# Side-chain swaps in a minibinder against a bacterial TIGR02265 family protein

The surface covered by the binder was a largely helical face of a bacterial TIGR02265 family protein, where a stretch of leucine, valine, isoleucine and alanine side chains lay alongside several arginines. The 66-residue minibinder met this face with its first two helices.

Target sequence: MPEKLVFEHTLEGLFVRGLGARVTPVLRERLREVGVDLERKLQPAYAFETWCFAVRVAARELHPDVPDDVGYALLGERLVDGYRETVLGRAAFGVIQLLGPRRCVSRARQMFRSGNNYTETRLDDVSPTEVDLWMNEAGAIRYFTQGALRAGLRAVGAPHAEVQVRAFTDEGVTYRLTWRNGHEA

Starting binder sequence: NSEMFKVSHREQLDVVDTLKKEGDEAKLAILKVYAEEFLAAAREAFKDSDDPEIHRLIARLQEAIN

Predicted starting complex, target first:
Amino acid sequence: MPEKLVFEHTLEGLFVRGLGARVTPVLRERLREVGVDLERKLQPAYAFETWCFAVRVAARELHPDVPDDVGYALLGERLVDGYRETVLGRAAFGVIQLLGPRRCVSRARQMFRSGNNYTETRLDDVSPTEVDLWMNEAGAIRYFTQGALRAGLRAVGAPHAEVQVRAFTDEGVTYRLTWRNGHEA
Amino acid sequence: NSEMFKVSHREQLDVVDTLKKEGDEAKLAILKVYAEEFLAAAREAFKDSDDPEIHRLIARLQEAIN
């Protein structure tokens, strides 16, 4: 099996664009200690484990007063919101939202695969506004992905969308994604 | 930065294709407005780029929404 890799623009998206000035000198040093040196040009790709260590370090440094899973999810939201705050990203989401939430969810595999080489998904409809999305996420990074999914859904026409971690195994996680019918501006 | 443009461009082409197949003229009109904003932002962001793929992708999306 090929090594699981997370691509440079995912790290840049979180640590440079999403977090920005929130990356204090202390956090910058802690990231360097786990293999992510923001004072140098980012490598084209990072081992999945390095990405997981970096997210954990950031979550604990930035959100020390909440449970770890909440801190992870807040970072996942920052990844998405950071892009949405750019002119390019705002315009891109303006186009993508025209599909509506359900069709955007069906594209989750390809969207995540733009930032890594390993994401697999399985989608099961529960109702017109409720789906189970299985992803091959192992470990606490599942909560980062929970936050990214929630922010992404809210950006594509479901401003009250919720994402629940319904169940998980060593193989992956089932998210329950829910939103309201068709008019949640 | 250029990778996020390439990802977003691919996804916009997919939306264009989907809405054209459905014949949804109202959504295509809205799409054109946002896609023109995206292309304007891309032309400014990459005005000094010599990457031929970026130039080609800008032209491709412009053609798709014309």

All structures and binding effects were computed rather than measured, and may be mistaken. Each mutant was built on, and compared with, the best design at that point, termed the incumbent. Swaps always refer to binder residues.

## Helix 1 and the amino terminus

The E11I swap replaced a helix 1 glutamate that lay against target I96 and M111. Relative to the starting design, predicted binding improved greatly, and the mutant became the incumbent. Isoleucine kept the same partners, while binder D14 gained packing against target R107. A hydrocarbon side chain probably suited these nonpolar neighbours better than a carboxylate, which is costly to withdraw from water.

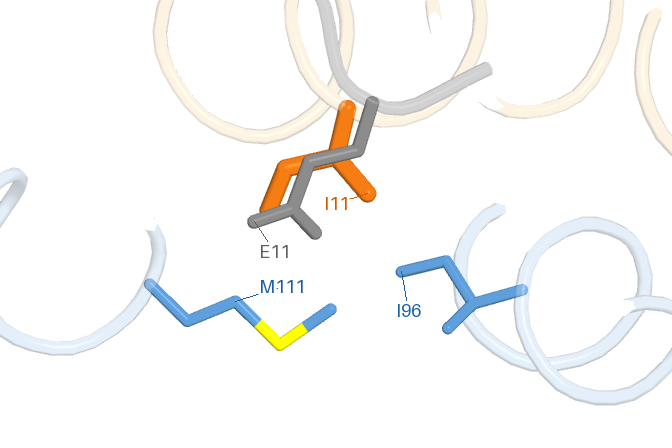
E11I beside target I96 and M111, with the old side chain in gray, the new one in orange and target residues in blue. Here and below, any dashes link polar atoms that lie close in one sampled model; the text counts only contacts that most of the models share.

Farther along helix 1, E22Q altered a glutamate that formed a salt bridge with target R103. In the computational screen, it was predicted to weaken binding and was set aside. Glutamine only grazed R103, and binder K27 no longer sat near that like-charged arginine. Because glutamine preserves the approximate shape of glutamate, the missing negative charge was the likely cause.

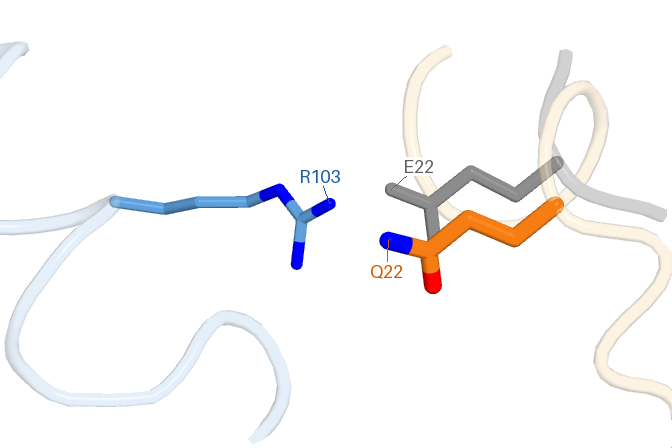
E22Q beside target R103.

E3I+V15L changed two helix 1 residues: E3, which rested on target H9, and V15, which contacted target V95 and L99. The pair severely compromised predicted affinity and was not kept. The complex could not be modelled reliably, so there were no new contacts to interpret, and neither swap could be blamed individually.

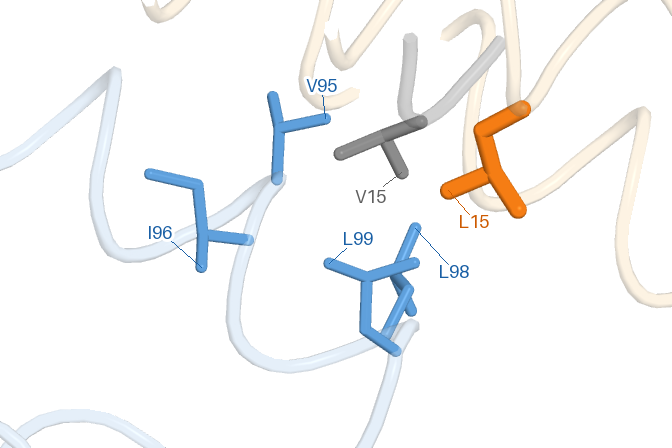
V15L with target V95, I96, L98 and L99.

L19V shortened a helix 1 leucine that leaned on target L98. In models of the complex, this mutant bound far less favorably than the incumbent and was dropped. No dependable binding arrangement emerged. Valine may have been too short to reach L98, and its branching close to the backbone also makes it a poorer helix former.

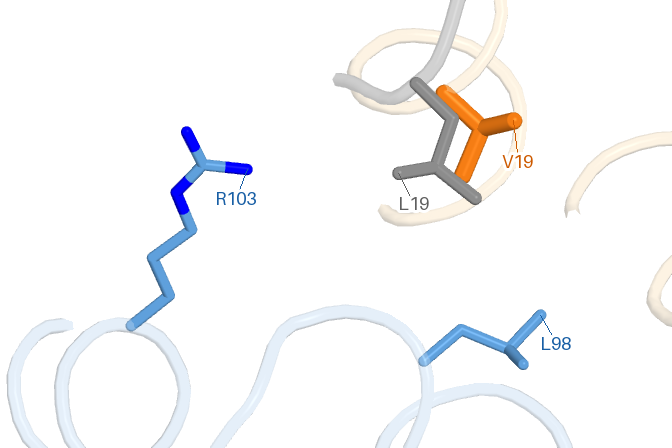
L19V with target L98 and R103.

In the amino-terminal loop, N1H replaced an asparagine that was hydrogen-bonded to target E12. Following the swap, computed binding was essentially unaltered, and the incumbent stood. Histidine made only marginal contact with E12, suggesting that the hydrogen bond at this presumably flexible chain end had contributed little.

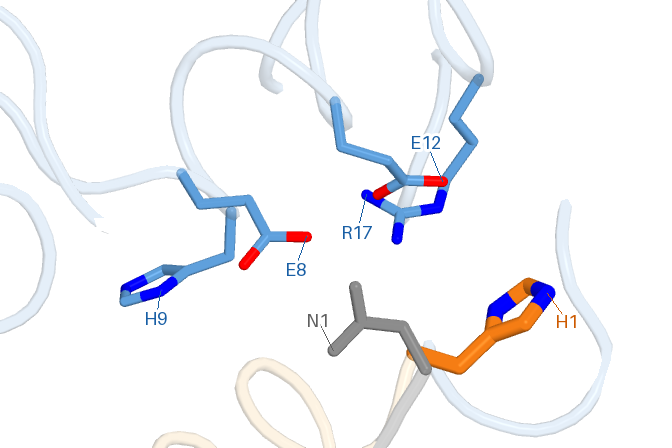
N1H with target E8, H9, E12 and R17.

V15S placed a small polar residue where the helix 1 valine had met target V95 and L99. Relative to the incumbent, predicted binding deteriorated sharply, and valine was retained. The binder could not be placed on the target with confidence. Serine probably covered this hydrophobic patch poorly and brought a hydroxyl group that the neighbouring side chains could not satisfy.

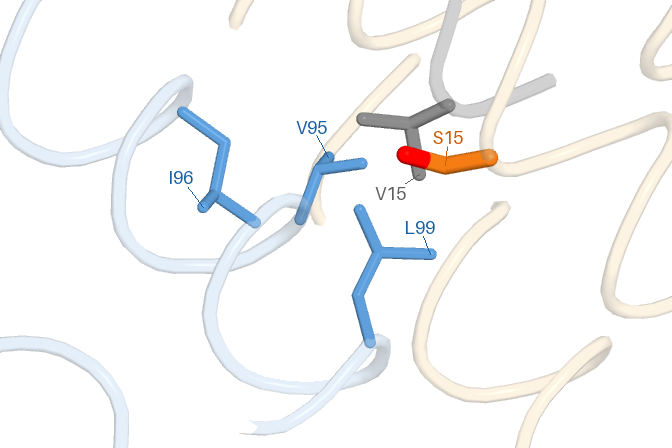
V15S with target V95, I96 and L99.

## The face formed by helices 1 and 2

D14P+I30V involved both helices. In helix 1, D14 had lain against target R107 and formed a salt bridge with it; in helix 2, I30 had touched target L98. The combination was predicted to weaken binding greatly and was discarded. It yielded no trustworthy model of the complex. Proline within a helix breaks backbone hydrogen bonding and cannot replace a salt bridge, which made it a plausible cause, but its effect was not separated from that of I30V.

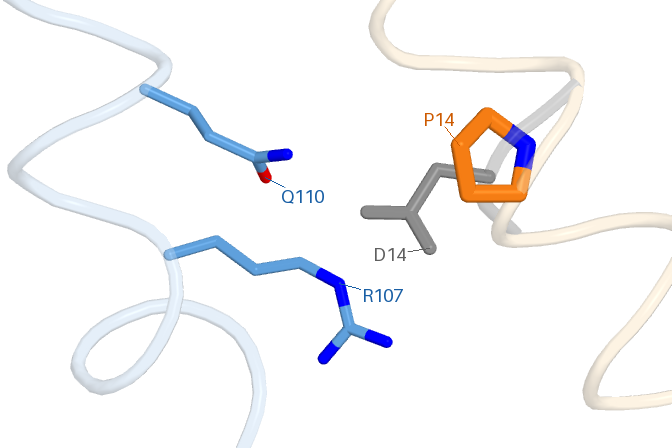
D14P with target R107 and Q110.

F38N exchanged a helix 2 phenylalanine, seated on target L88 and A92, for a small amide. The swap strongly compromised modelled affinity and was not carried forward. Asparagine formed a hydrogen bond to the backbone of target L88 and contacted target A91, while binder A41 lost contact with target V87. The new polar interaction apparently could not repay the loss of nonpolar coverage.

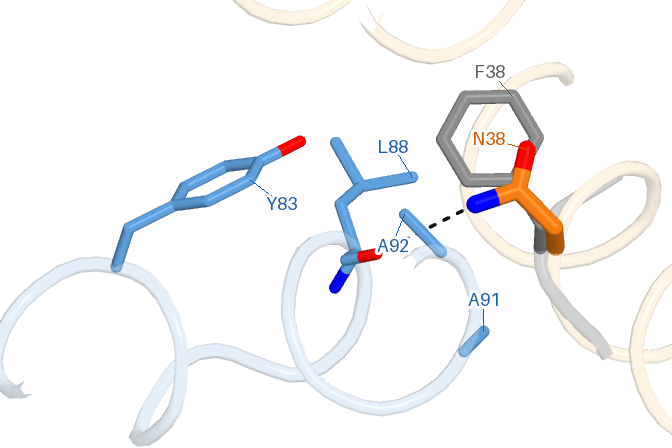
F38N with target Y83, L88, A91 and A92.

E22Q+K32R again neutralized the salt-bridge partner of target R103 and also changed a helix 2 lysine that had no persistent target contact. In the modelled complex, the mutant bound less favorably than the incumbent, so neither swap was kept. Q22 scarcely reached R103, and R32 found no stable partner on the target. The result resembled that of E22Q alone and was consistent with loss of the salt bridge.

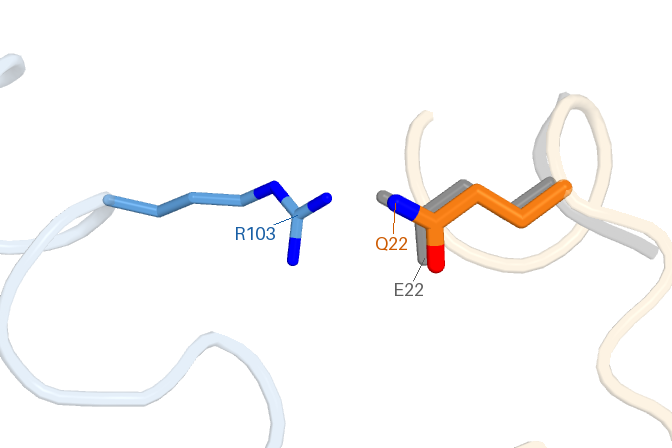
The E22Q swap and target R103.

S8V+F38L replaced a helix 1 serine that was hydrogen-bonded to target Y83, together with the helix 2 phenylalanine on target L88 and A92. Following these swaps, predicted binding was enhanced, and both joined E11I in the incumbent. V8 nestled against target L88, A91 and A92, whereas L38 only brushed L88.

Elsewhere, binder Q12 gained a hydrogen bond to the backbone of target A91, and binder V15 and K27 gained packing against target I96 and L98, respectively. Binder E3, D14 and L31 lost their respective packing against target H9, R107 and L98. Valine seemed to take over the patch vacated by phenylalanine, while leucine, unlike asparagine, kept position 38 nonpolar. Neither swap was examined alone, so the credit belonged to the pair.

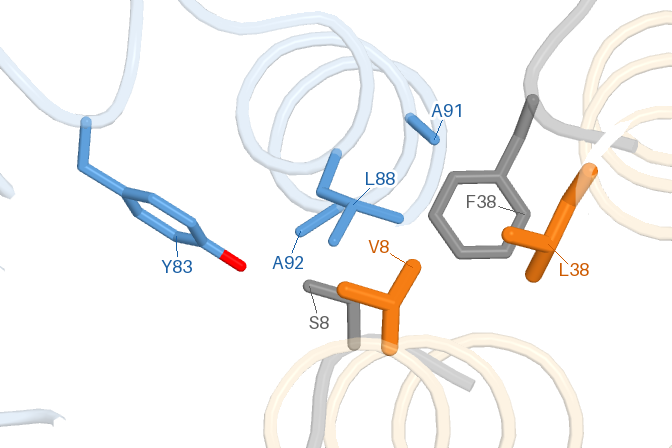
S8V+F38L with target Y83, L88, A91 and A92.

## The first turn of helix 1

M4P replaced a methionine that lay against target H9 and Y83. Relative to the incumbent, computed binding improved, and the swap was carried forward. Proline contacted target F7 and L88 instead, and binder E3, F5 and V7 gained contacts with target F7, V87 and R113, respectively. Binder I11 lost its packing on target I96, and binder K27 was no longer close to the like charge of target R103. Removing the long methionine may have let this end of the helix settle differently. Proline is also generally tolerated in a first helical turn, where its missing amide hydrogen is not needed.

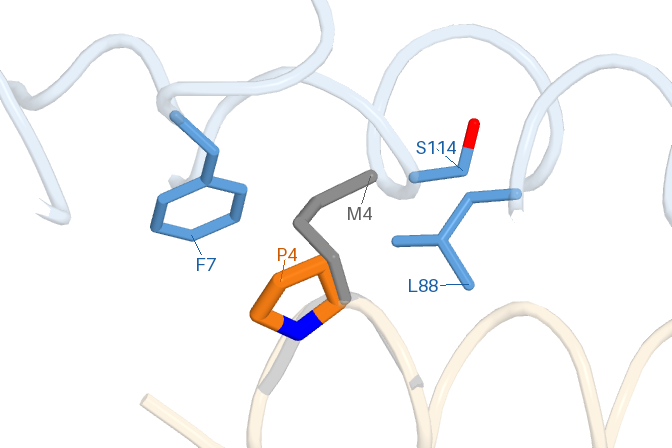
M4P with target F7, L88 and S114, the old binder laid onto the new pose.

P4G then removed the ring that rested on target F7 and L88. The screen predicted little change in binding, and proline stayed. Glycine made only glancing contact with target F7, L88 and S114. This suggested that the earlier gain owed more to the removal of methionine than to the packing or rigidity of proline.

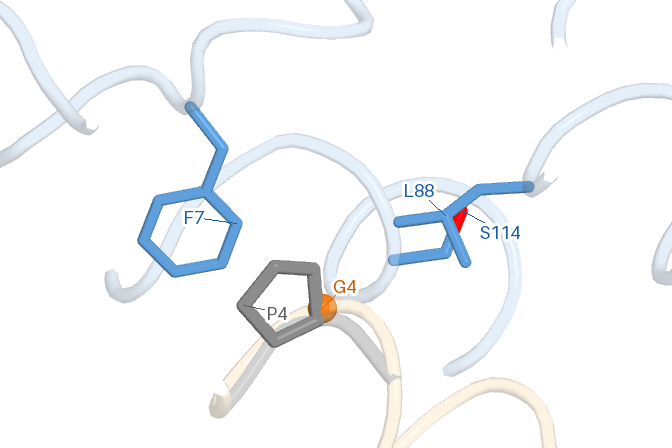
P4G with target F7, L88 and S114.

F5Y added a hydroxyl to the neighbouring phenylalanine, which covered target V87 and L88. The swap largely spared predicted affinity but did not displace the incumbent. Tyrosine retained the contact with L88 and lost that with V87, so a large aromatic ring against L88 appeared to be sufficient.

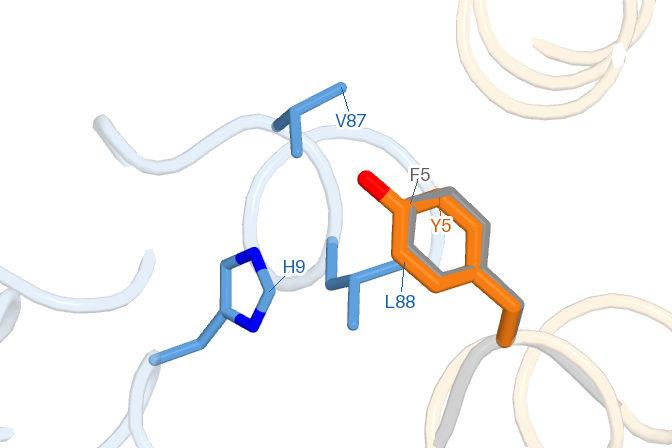
F5Y with target H9, V87 and L88.

## Along the contact face of helix 1

V15F enlarged the valine that by then touched target V95, I96 and L99. In models of the complex, this mutant bound far less favorably than the incumbent and was rejected. Phenylalanine kept those partners and also reached target R107. However, binder L19 shifted from target L98 to L99, binder T18 lost its packing on target L99, and binder F5 lost target V87. The ring probably disturbed the fit of its neighbours. Taken with V15S, the result implied that position 15 needed a side chain both nonpolar and compact.

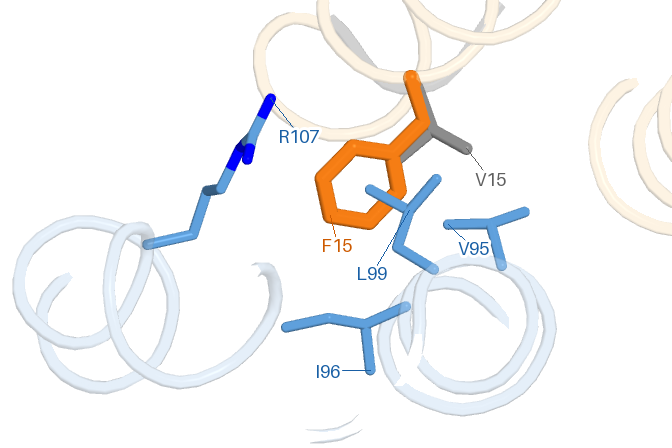
V15F with target V95, I96, L99 and R107.

I11V trimmed a carbon from the isoleucine, which in the incumbent lay against target Q110 and M111. Following the swap, modelled binding was about the same, and isoleucine was retained. Valine only skimmed target I96, Q110 and M111. The large benefit of E11I may therefore have come mainly from replacing a charge with a nonpolar group, with close packing being secondary.

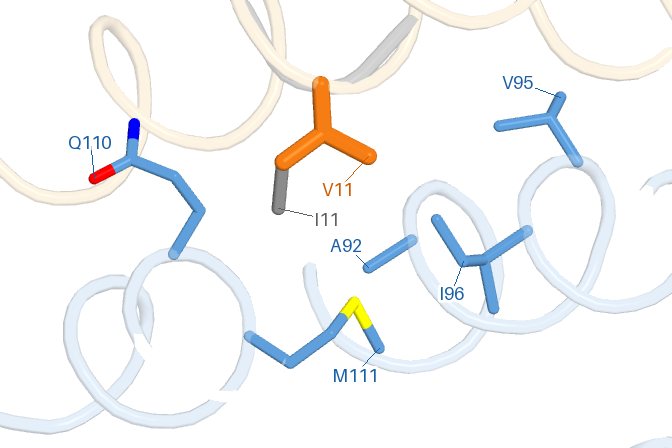
I11V with target A92, V95, I96, Q110 and M111.

T18V substituted a methyl for the hydroxyl of a threonine that contacted target L99 and was hydrogen-bonded to target R107. Predicted binding persisted nearly unchanged, and the swap was not adopted. Valine remained against L99 without the hydrogen bond; binder D14 regained packing on R107, and binder V15 lost contact with target I96. The hydrogen bond was apparently dispensable or offset by these adjustments.

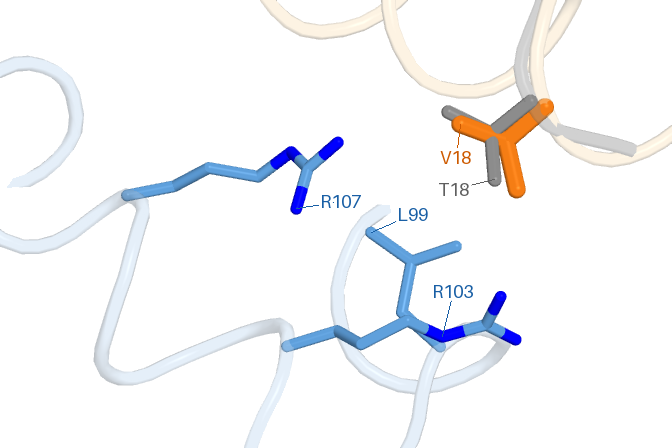
T18V with target L99, R103 and R107.

F5H put a smaller, more polar ring in place of the phenylalanine on target V87 and L88. In the computational screen, it was predicted to weaken binding greatly and was not kept. The placement of the binder was too uncertain for contacts to explain the loss. Given the tolerance for tyrosine, histidine may have offered too little hydrophobic surface.

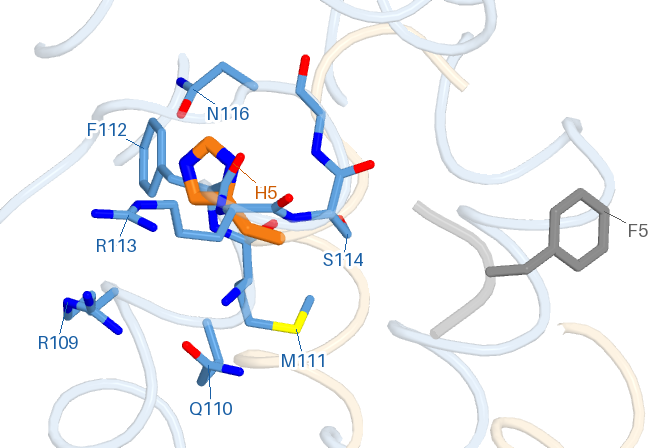
F5H, with the mutant laid onto the earlier design's pose and target residues R109 through N116 drawn.

## The interface as a whole

The best design overall carried M4P+S8V+E11I+F38L. It was predicted to bind far better than the starting design, and its interface was modelled with confidence.

Final binder sequence: NSEPFKVVHRIQLDVVDTLKKEGDEAKLAILKVYAEELLAAAREAFKDSDDPEIHRLIARLQEAIN

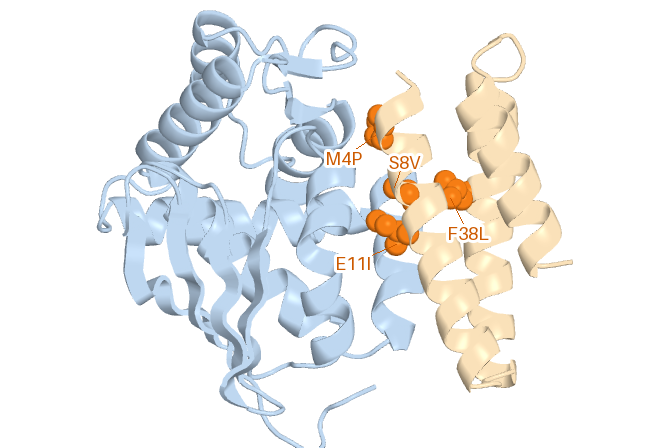
The whole final complex, with the target in pale blue, the binder in pale orange and side chains that differ from the start as orange spheres.

The predictions favored a nonpolar stripe along binder helix 1. Position 5 suited phenylalanine or tyrosine against target L88, position 11 suited isoleucine or valine near target M111, and position 19 preferred leucine to valine against target L98. At position 15, valine was the best of the residues tried for the patch formed by target V95, I96 and L99. Binder V8 and L38 were favored as a pair around target L88, A91 and A92, and position 4 did well with proline or glycine.

Among polar contacts, the clearest predicted preference was for a negative charge at binder position 22, opposite target R103. Binder D14 and E37 also formed salt bridges in the final model, with target R107 and R90, respectively, although their individual value was not established. The hydrogen bonds of binder N1 and T18 appeared expendable.

The changes to avoid, according to the predictions, were serine or a bulky ring at binder position 15, histidine at 5, asparagine at 38, shortening at 19, loss of charge at 22 and, less certainly, proline in the middle of helix 1. Overall, the models favored hydrophobic side chains sized to fit the target's helical face, with acidic residues placed to meet its arginines.